User: The target is UPF0235 protein D6731_14065, from a Planctomycetota bacterium: MSGRLELVPSDSGVLVRVAARPGAARSAIQGVLGGALKVAVAAPPEKGKANKELTRFLARRLGVRRAQVSLVSGEASRSKTIRIDGLCEAEVRARLADPG
The starting minibinder is: MSREELERRLREKARMYAQYYRENHPEPLRAWQAGEPREELLEVREALLLFAADSVGVDEDEDEAREIFARLFAEEFGVPYYPR

Here is the predicted structure of the unmutated complex.
Amino acid sequence: MSGRLELVPSDSGVLVRVAARPGAARSAIQGVLGGALKVAVAAPPEKGKANKELTRFLARRLGVRRAQVSLVSGEASRSKTIRIDGLCEAEVRARLADPG
Amino acid sequence: MSREELERRLREKARMYAQYYRENHPEPLRAWQAGEPREELLEVREALLLFAADSVGVDEDEDEAREIFARLFAEEFGVPYYPR
Repeated sequence: MSGRLELVPSDSGVLVRVAARPGAARSAIQGVLGGALKVAVAAPPEKGKANKELTRFLARRLGVRRAQVSLVSGEASRSKTIRIDGLCEAEVRARLADPG
Repeated sequence: MSREELERRLREKARMYAQYYRENHPEPLRAWQAGEPREELLEVREALLLFAADSVGVDEDEDEAREIFARLFAEEFGVPYYPR
């Protein structure tokens, strides 16, 4: 059973762990696994594109600018930590947990 | 950069991405070519515009780049054209 999305407040915003799955036809949130947000990422085979698409996709889903979503760690890993500026924990949870 | 040069560079990227989708994701591509679902197709177009604009050195929010890529994406992917 997947659990609730784990969100960590920080001085600059909210941190979320993301389990990224590259090579998808389109980007989509696929649920929560072990407190991490599971995200399929649609990126062509170009260096850095999966991370760039992940941040673009999350920013669009959250209704914030791309600059407000940044990769903190896990650049070369499927397990990543993302920082989201300009929203509180409750707002982030509502927008990432909303099915539509 | 001139509009003609921008269009040439964006077409090169659109062509490369279309080939990638033909090789790796033929089923969703076929569905989009048949006109469904529109929302998924437009989300993919937005992602690829970001990559193409970054590669050619323009802002993906520029109206000209967005307008040109929307047409080239439709042409190269063989999918319906949706204007901005």
Where do they meet?

Expert: The site combines target loops (G23 to R26, A42 to E46) with a mostly basic helical face including K49, K52, R56, R60 and R66. The binder's first helix lies against the loops, and its third reaches both loops and face. All structures and outcomes here come from computational prediction, with no assay behind them.

User: Round one edits the binder with P28->L and A47->G. P28 rests on target A25, and A47 grazes target E53 and R56. What happens?

Expert: Predicted affinity is lower, with no reliable pose, so the starting design remains the baseline. Glycine may loosen the third helix, though either edit could be responsible.

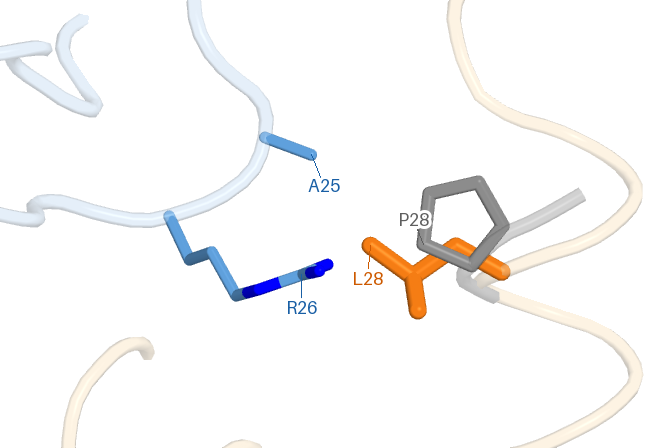
P28->L near target A25 and R26, with old side chains gray, new ones orange and target residues blue. The close-ups each come from a single predicted structure, whose polar contacts are dashed; only those that persist from model to model count as bonds in the text.

User: Next come E40->P and D54->E. E40 forms a salt bridge with target R26, and D54 with target K49 and K52.

Expert: The pose becomes uncertain and predicted affinity is lower. Proline removes a charge and can distort a helix, while glutamate keeps its charge but may overreach the lysines.

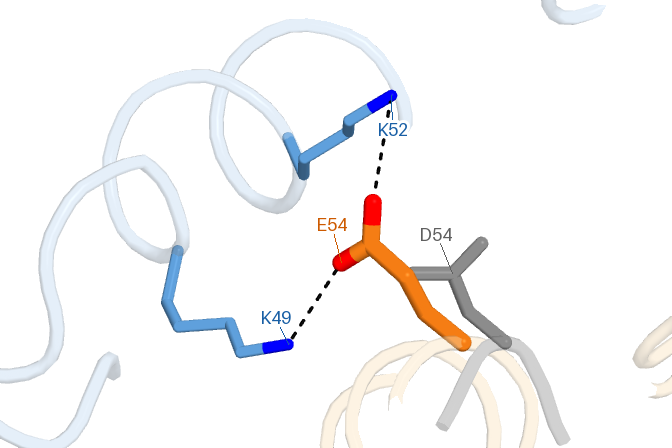
D54->E beside target K49 and K52.

User: What about E40->M with E60->R? These glutamates pair with target R26 and R66, respectively.

Expert: Predicted affinity is lower, without a dependable pose. Both edits take an acid away from an arginine, and the new binder arginine probably repels target R66.

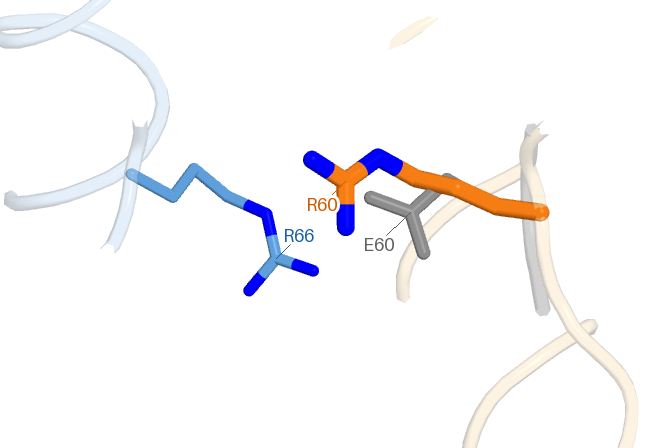
E60->R laid onto the baseline pose, near target R66.

User: And P28->N, E43->T and E46->L? P28 touches target A25, E43 pairs with target R56 and R60, and binder E46 brushes target R56.

Expert: This gives lower predicted affinity and no settled placement. Shedding acids opposite a basic surface is a plausible cause.

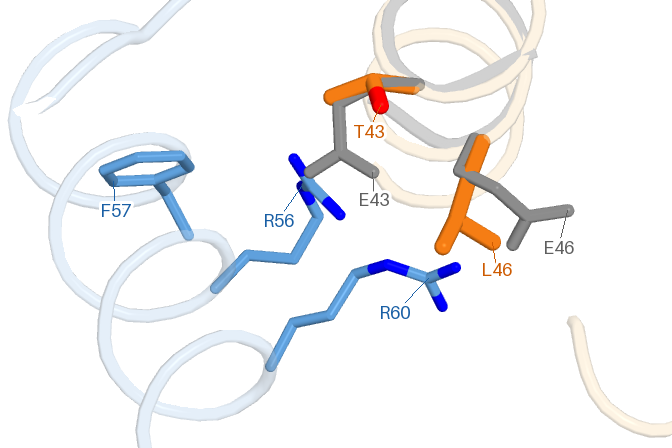
E43->T and E46->L laid onto the baseline pose, near target R56, F57 and R60.

User: Round five has P37->D and L48->I. P37 sits in a loop without lasting target contact, and L48 just reaches target P44.

Expert: Predicted affinity is higher, and both edits enter the baseline. Neither new residue touches the target consistently. Binder E43 now leans on target R60, while Y20 loses target P45 and F51 loses target P44. These shifts don't explain the gain.

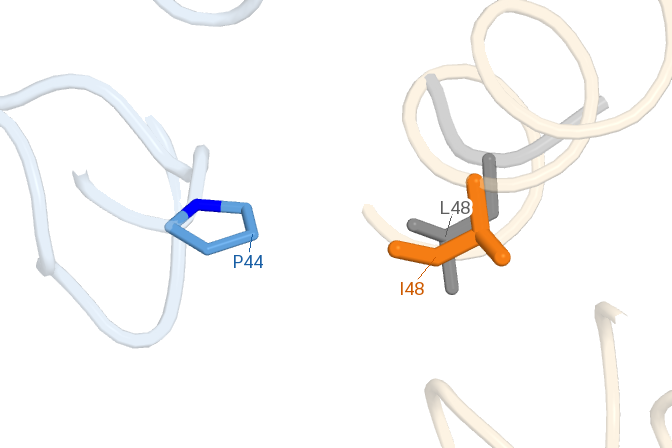
L48->I near target P44.

User: How do Y17->D, Y20->L and E43->V fare? Both tyrosines lie against target P44, and E43 pairs with target R56 and R60.

Expert: Predicted affinity is far lower, and no clear pose emerges. Aromatic rings stack well on proline, so their removal may hurt, as may the lost acid.

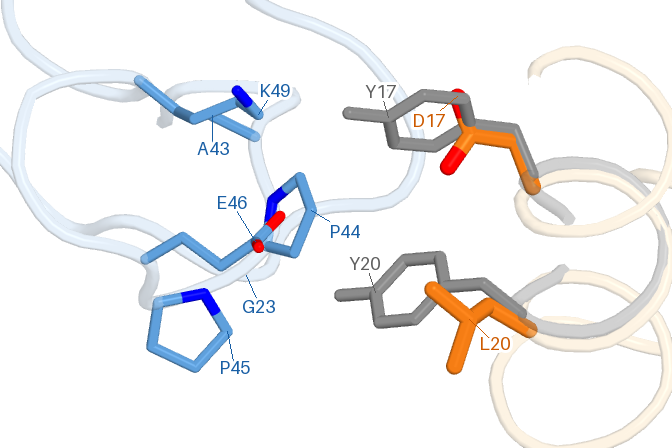
Y20->L and Y17->D laid onto the baseline pose, near target G23, A43 to E46 and K49.

User: Now P28->E and E40->W, where P28 meets target A25 and E40 lies along target R26, pairing with its charge.

Expert: The result is lower predicted affinity. E28 still touches target A25, while W40 covers A25 and R26 and hydrogen-bonds to the A25 backbone. Binder Y21 loses its hold on A25, and E43 trades target R56 for R26. Tryptophan seems to displace a useful contact.

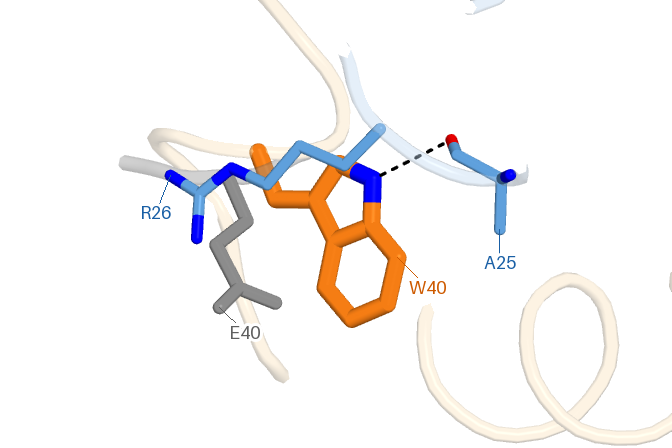
E40->W against target A25 and R26.

User: Round eight combines Y20->W, L50->S and F51->L. Y20 touches target P44, L50 target K52 and R56, and F51 target A43, K49 and E53.

Expert: Predicted affinity is higher, making this the baseline. W20 spreads over target G23, A43 and P44. S50 touches target R56 and hydrogen-bonds to R66, and L51 nestles against target A43, K49 and K52. Binder H25 gains a hydrogen bond to the target A25 backbone, P28 leaves A25, and E43 shifts from target R56 to R26. Broader loop coverage and a closer helix fit may both help, but no edit is isolated.

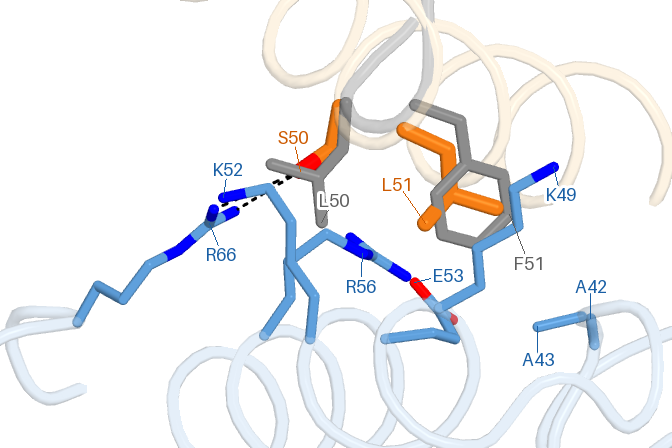
F51->L and L50->S among target A42, A43, K49, K52, E53, R56 and R66.

User: What follows from E43->K and E60->F? The old residues pair with target R26 and R66, respectively.

Expert: Far lower predicted affinity, with the placement in doubt. Neither replacement can form those salt bridges, and lysine likely adds repulsion.

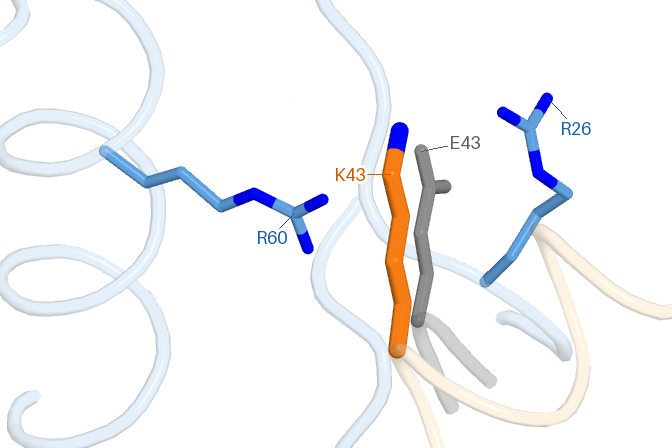
E43->K laid onto the baseline pose, near target R26 and R60.

User: Consider Y17->D, E43->W and S50->D. Y17 rests on target P44, E43 pairs with target R26, and S50 contacts target R56 and R66.

Expert: Predicted affinity is much lower, and the pose is unreliable. Aspartate might suit the arginines near position 50, but any benefit could be masked by losing the Y17 ring and E43 charge.

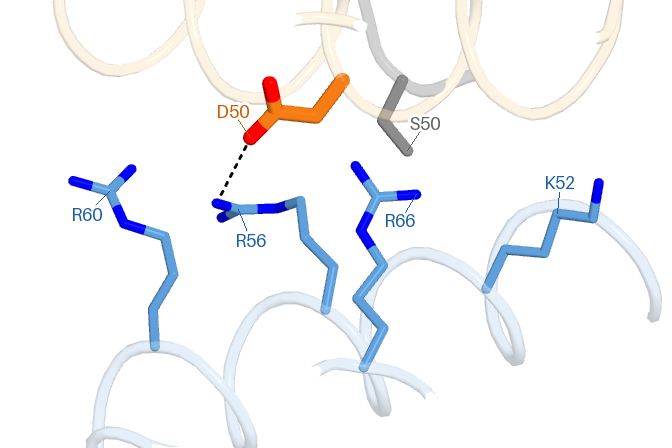
S50->D near target K52, R56, R60 and R66.

User: Then W20->F and L51->W? W20 covers target G23, A43 and P44, and L51 meets target A43, K49 and K52.

Expert: No trustworthy pose forms, and predicted affinity is far lower. Phenylalanine may cover less of the loops, while tryptophan may crowd the space leucine fills.

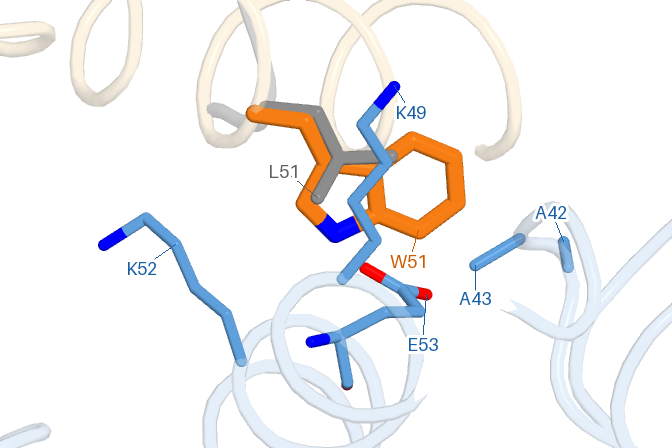
L51->W laid onto the baseline pose, near target A42, A43, K49, K52 and E53.

User: Round twelve pairs V44->Y with L51->Q. V44 touches target R26, and L51 sits against target A43, K49 and K52.

Expert: Predicted affinity is much lower. Y44 contacts target A42 instead of R26. Q51 touches target A43 and K49, with hydrogen bonds to the A42 backbone and, through its own backbone, to K49. Binder W20 slides from target A43 to P45, E43 swaps target R26 for R56 and R60, and D54 loses its bridge to target K52. The new hydrogen bonds apparently cannot repay the disturbed packing and pairing.

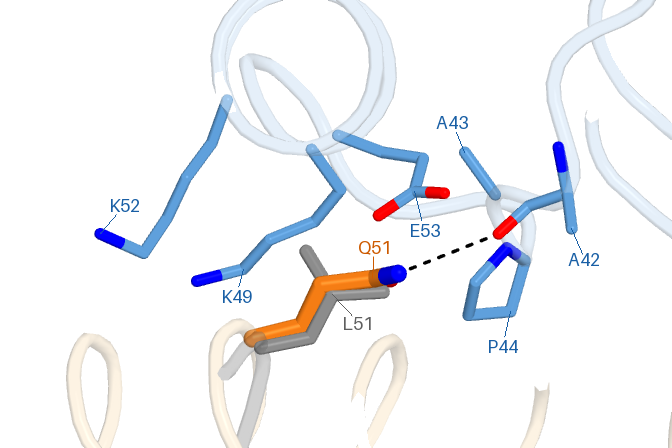
L51->Q among target A42, A43, P44, K49, K52 and E53.

User: What of W20->M and Y21->V? W20 spans target G23, A43 and P44, while Y21 rests on target A25 and hydrogen-bonds to its backbone.

Expert: The edits leave predicted affinity far lower and the pose unresolved. Both rings go, and valine has no hydroxyl, which probably weakens the grip on the loops.

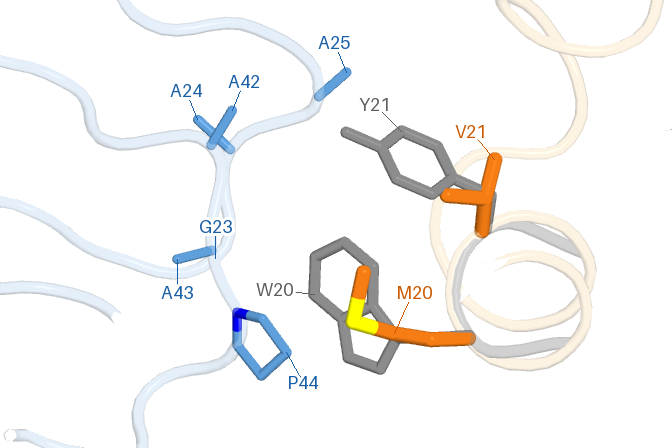
W20->M and Y21->V laid onto the baseline pose, near target G23 to A25 and A42 to P44.

User: And E43->D with L51->E? E43 pairs with target R26, and L51 contacts target A43, K49 and K52.

Expert: Predicted affinity is far lower, with no convincing pose. Aspartate may fall short of the arginine. Despite the nearby lysines, position 51 seems to need nonpolar contact with their carbon stems.

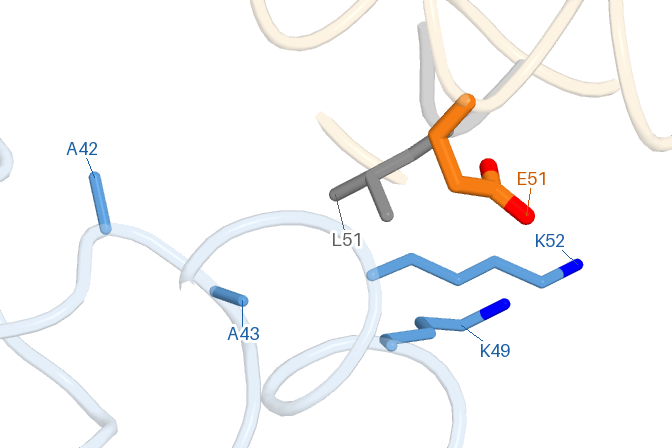
L51->E near target A42, A43, K49 and K52.

User: Round fifteen makes I48->L and E62->D. Neither old residue has a persistent target contact.

Expert: Higher predicted affinity makes this the baseline. L48 skims target P44, and D62 has no steady partner. Binder D54 gains a salt bridge and S55 a hydrogen bond, both to target K49, while W20 moves from target A43 to P45. The effect looks indirect. Since opposite swaps at position 48 each accompany a gain, neither residue is clearly preferred.

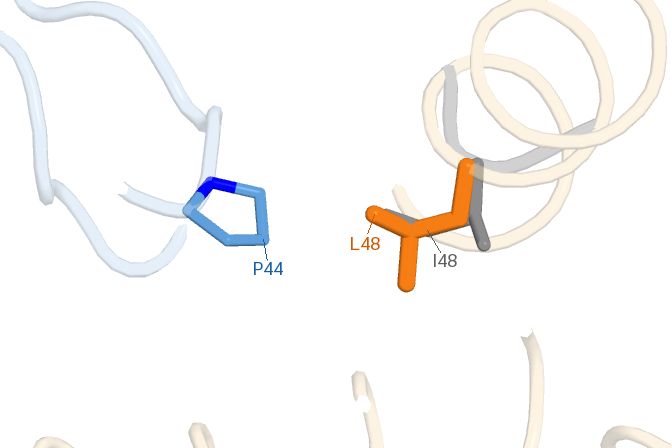
I48->L near target P44.

User: How about M16->Y and A47->K? M16 lightly touches target E46, and A47 target E53 and R56.

Expert: Predicted affinity is much lower, and the placement is unclear. Lysine may bring unwanted bulk and charge beside target R56, though the tyrosine could contribute.

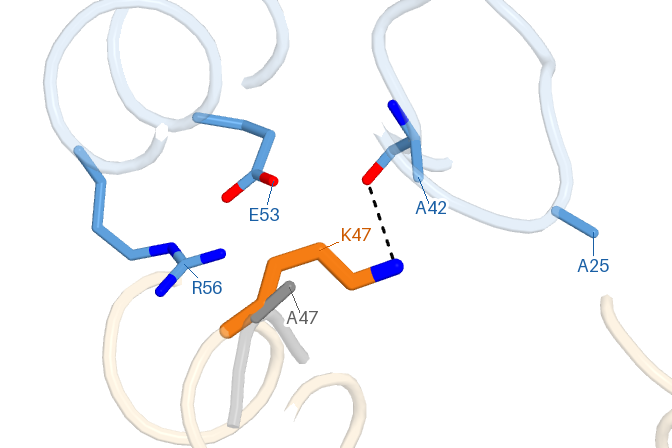
A47->K near target A25, A42, E53 and R56.

User: Take K13->Y, Y21->G and L51->Y. K13 pairs with target E46, Y21 holds target A25, and L51 meets target A43, K49 and K52.

Expert: Far lower predicted affinity comes with no credible pose. The edits remove a salt bridge and a hydrogen-bonding ring, and may overfill position 51.

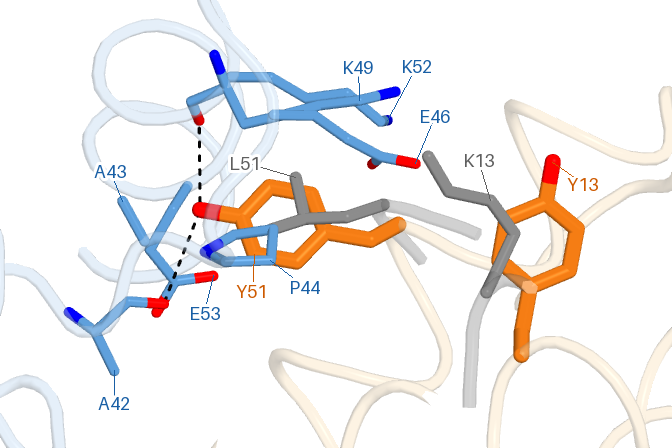
L51->Y and K13->Y near target A42 to P44, E46, K49, K52 and E53.

User: Which design is best overall?

Expert: The one from round fifteen, with a confidently modelled interface and far higher predicted affinity than the start. It carries Y20->W, P37->D, L50->S, F51->L and E62->D: MSREELERRLREKARMYAQWYRENHPEPLRAWQAGEDREELLEVREALLSLAADSVGVDEDDDEAREIFARLFAEEFGVPYYPR

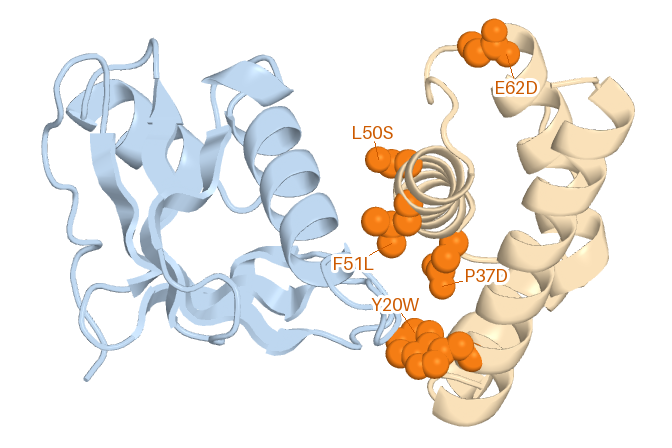
The final complex, with the target pale blue, the binder pale orange and changed side chains as orange spheres.

User: What does this target want from a binder?

Expert: The predictions favor aromatic residues against the target loops: binder Y17 and W20 on target P44, and Y21 and H25 hydrogen-bonding to the backbone around target G23 and A25. They favor complementary charges, with binder E40 at target R26, D54 at K49 and K52, E60 at R66, and K13 at target E46. Binder E43 changes partners, but every variant replacing it fares worse.

Along the third helix, they favor compact side chains: nonpolar V44 and L51 for packing, and S50 and S55 for hydrogen bonds to target R66 and K49. They disfavor stripping the rings, placing positive charge opposite the arginines, and putting bulky or polar residues at position 51. Because edits always come in groups, each preference for a single position is an inference.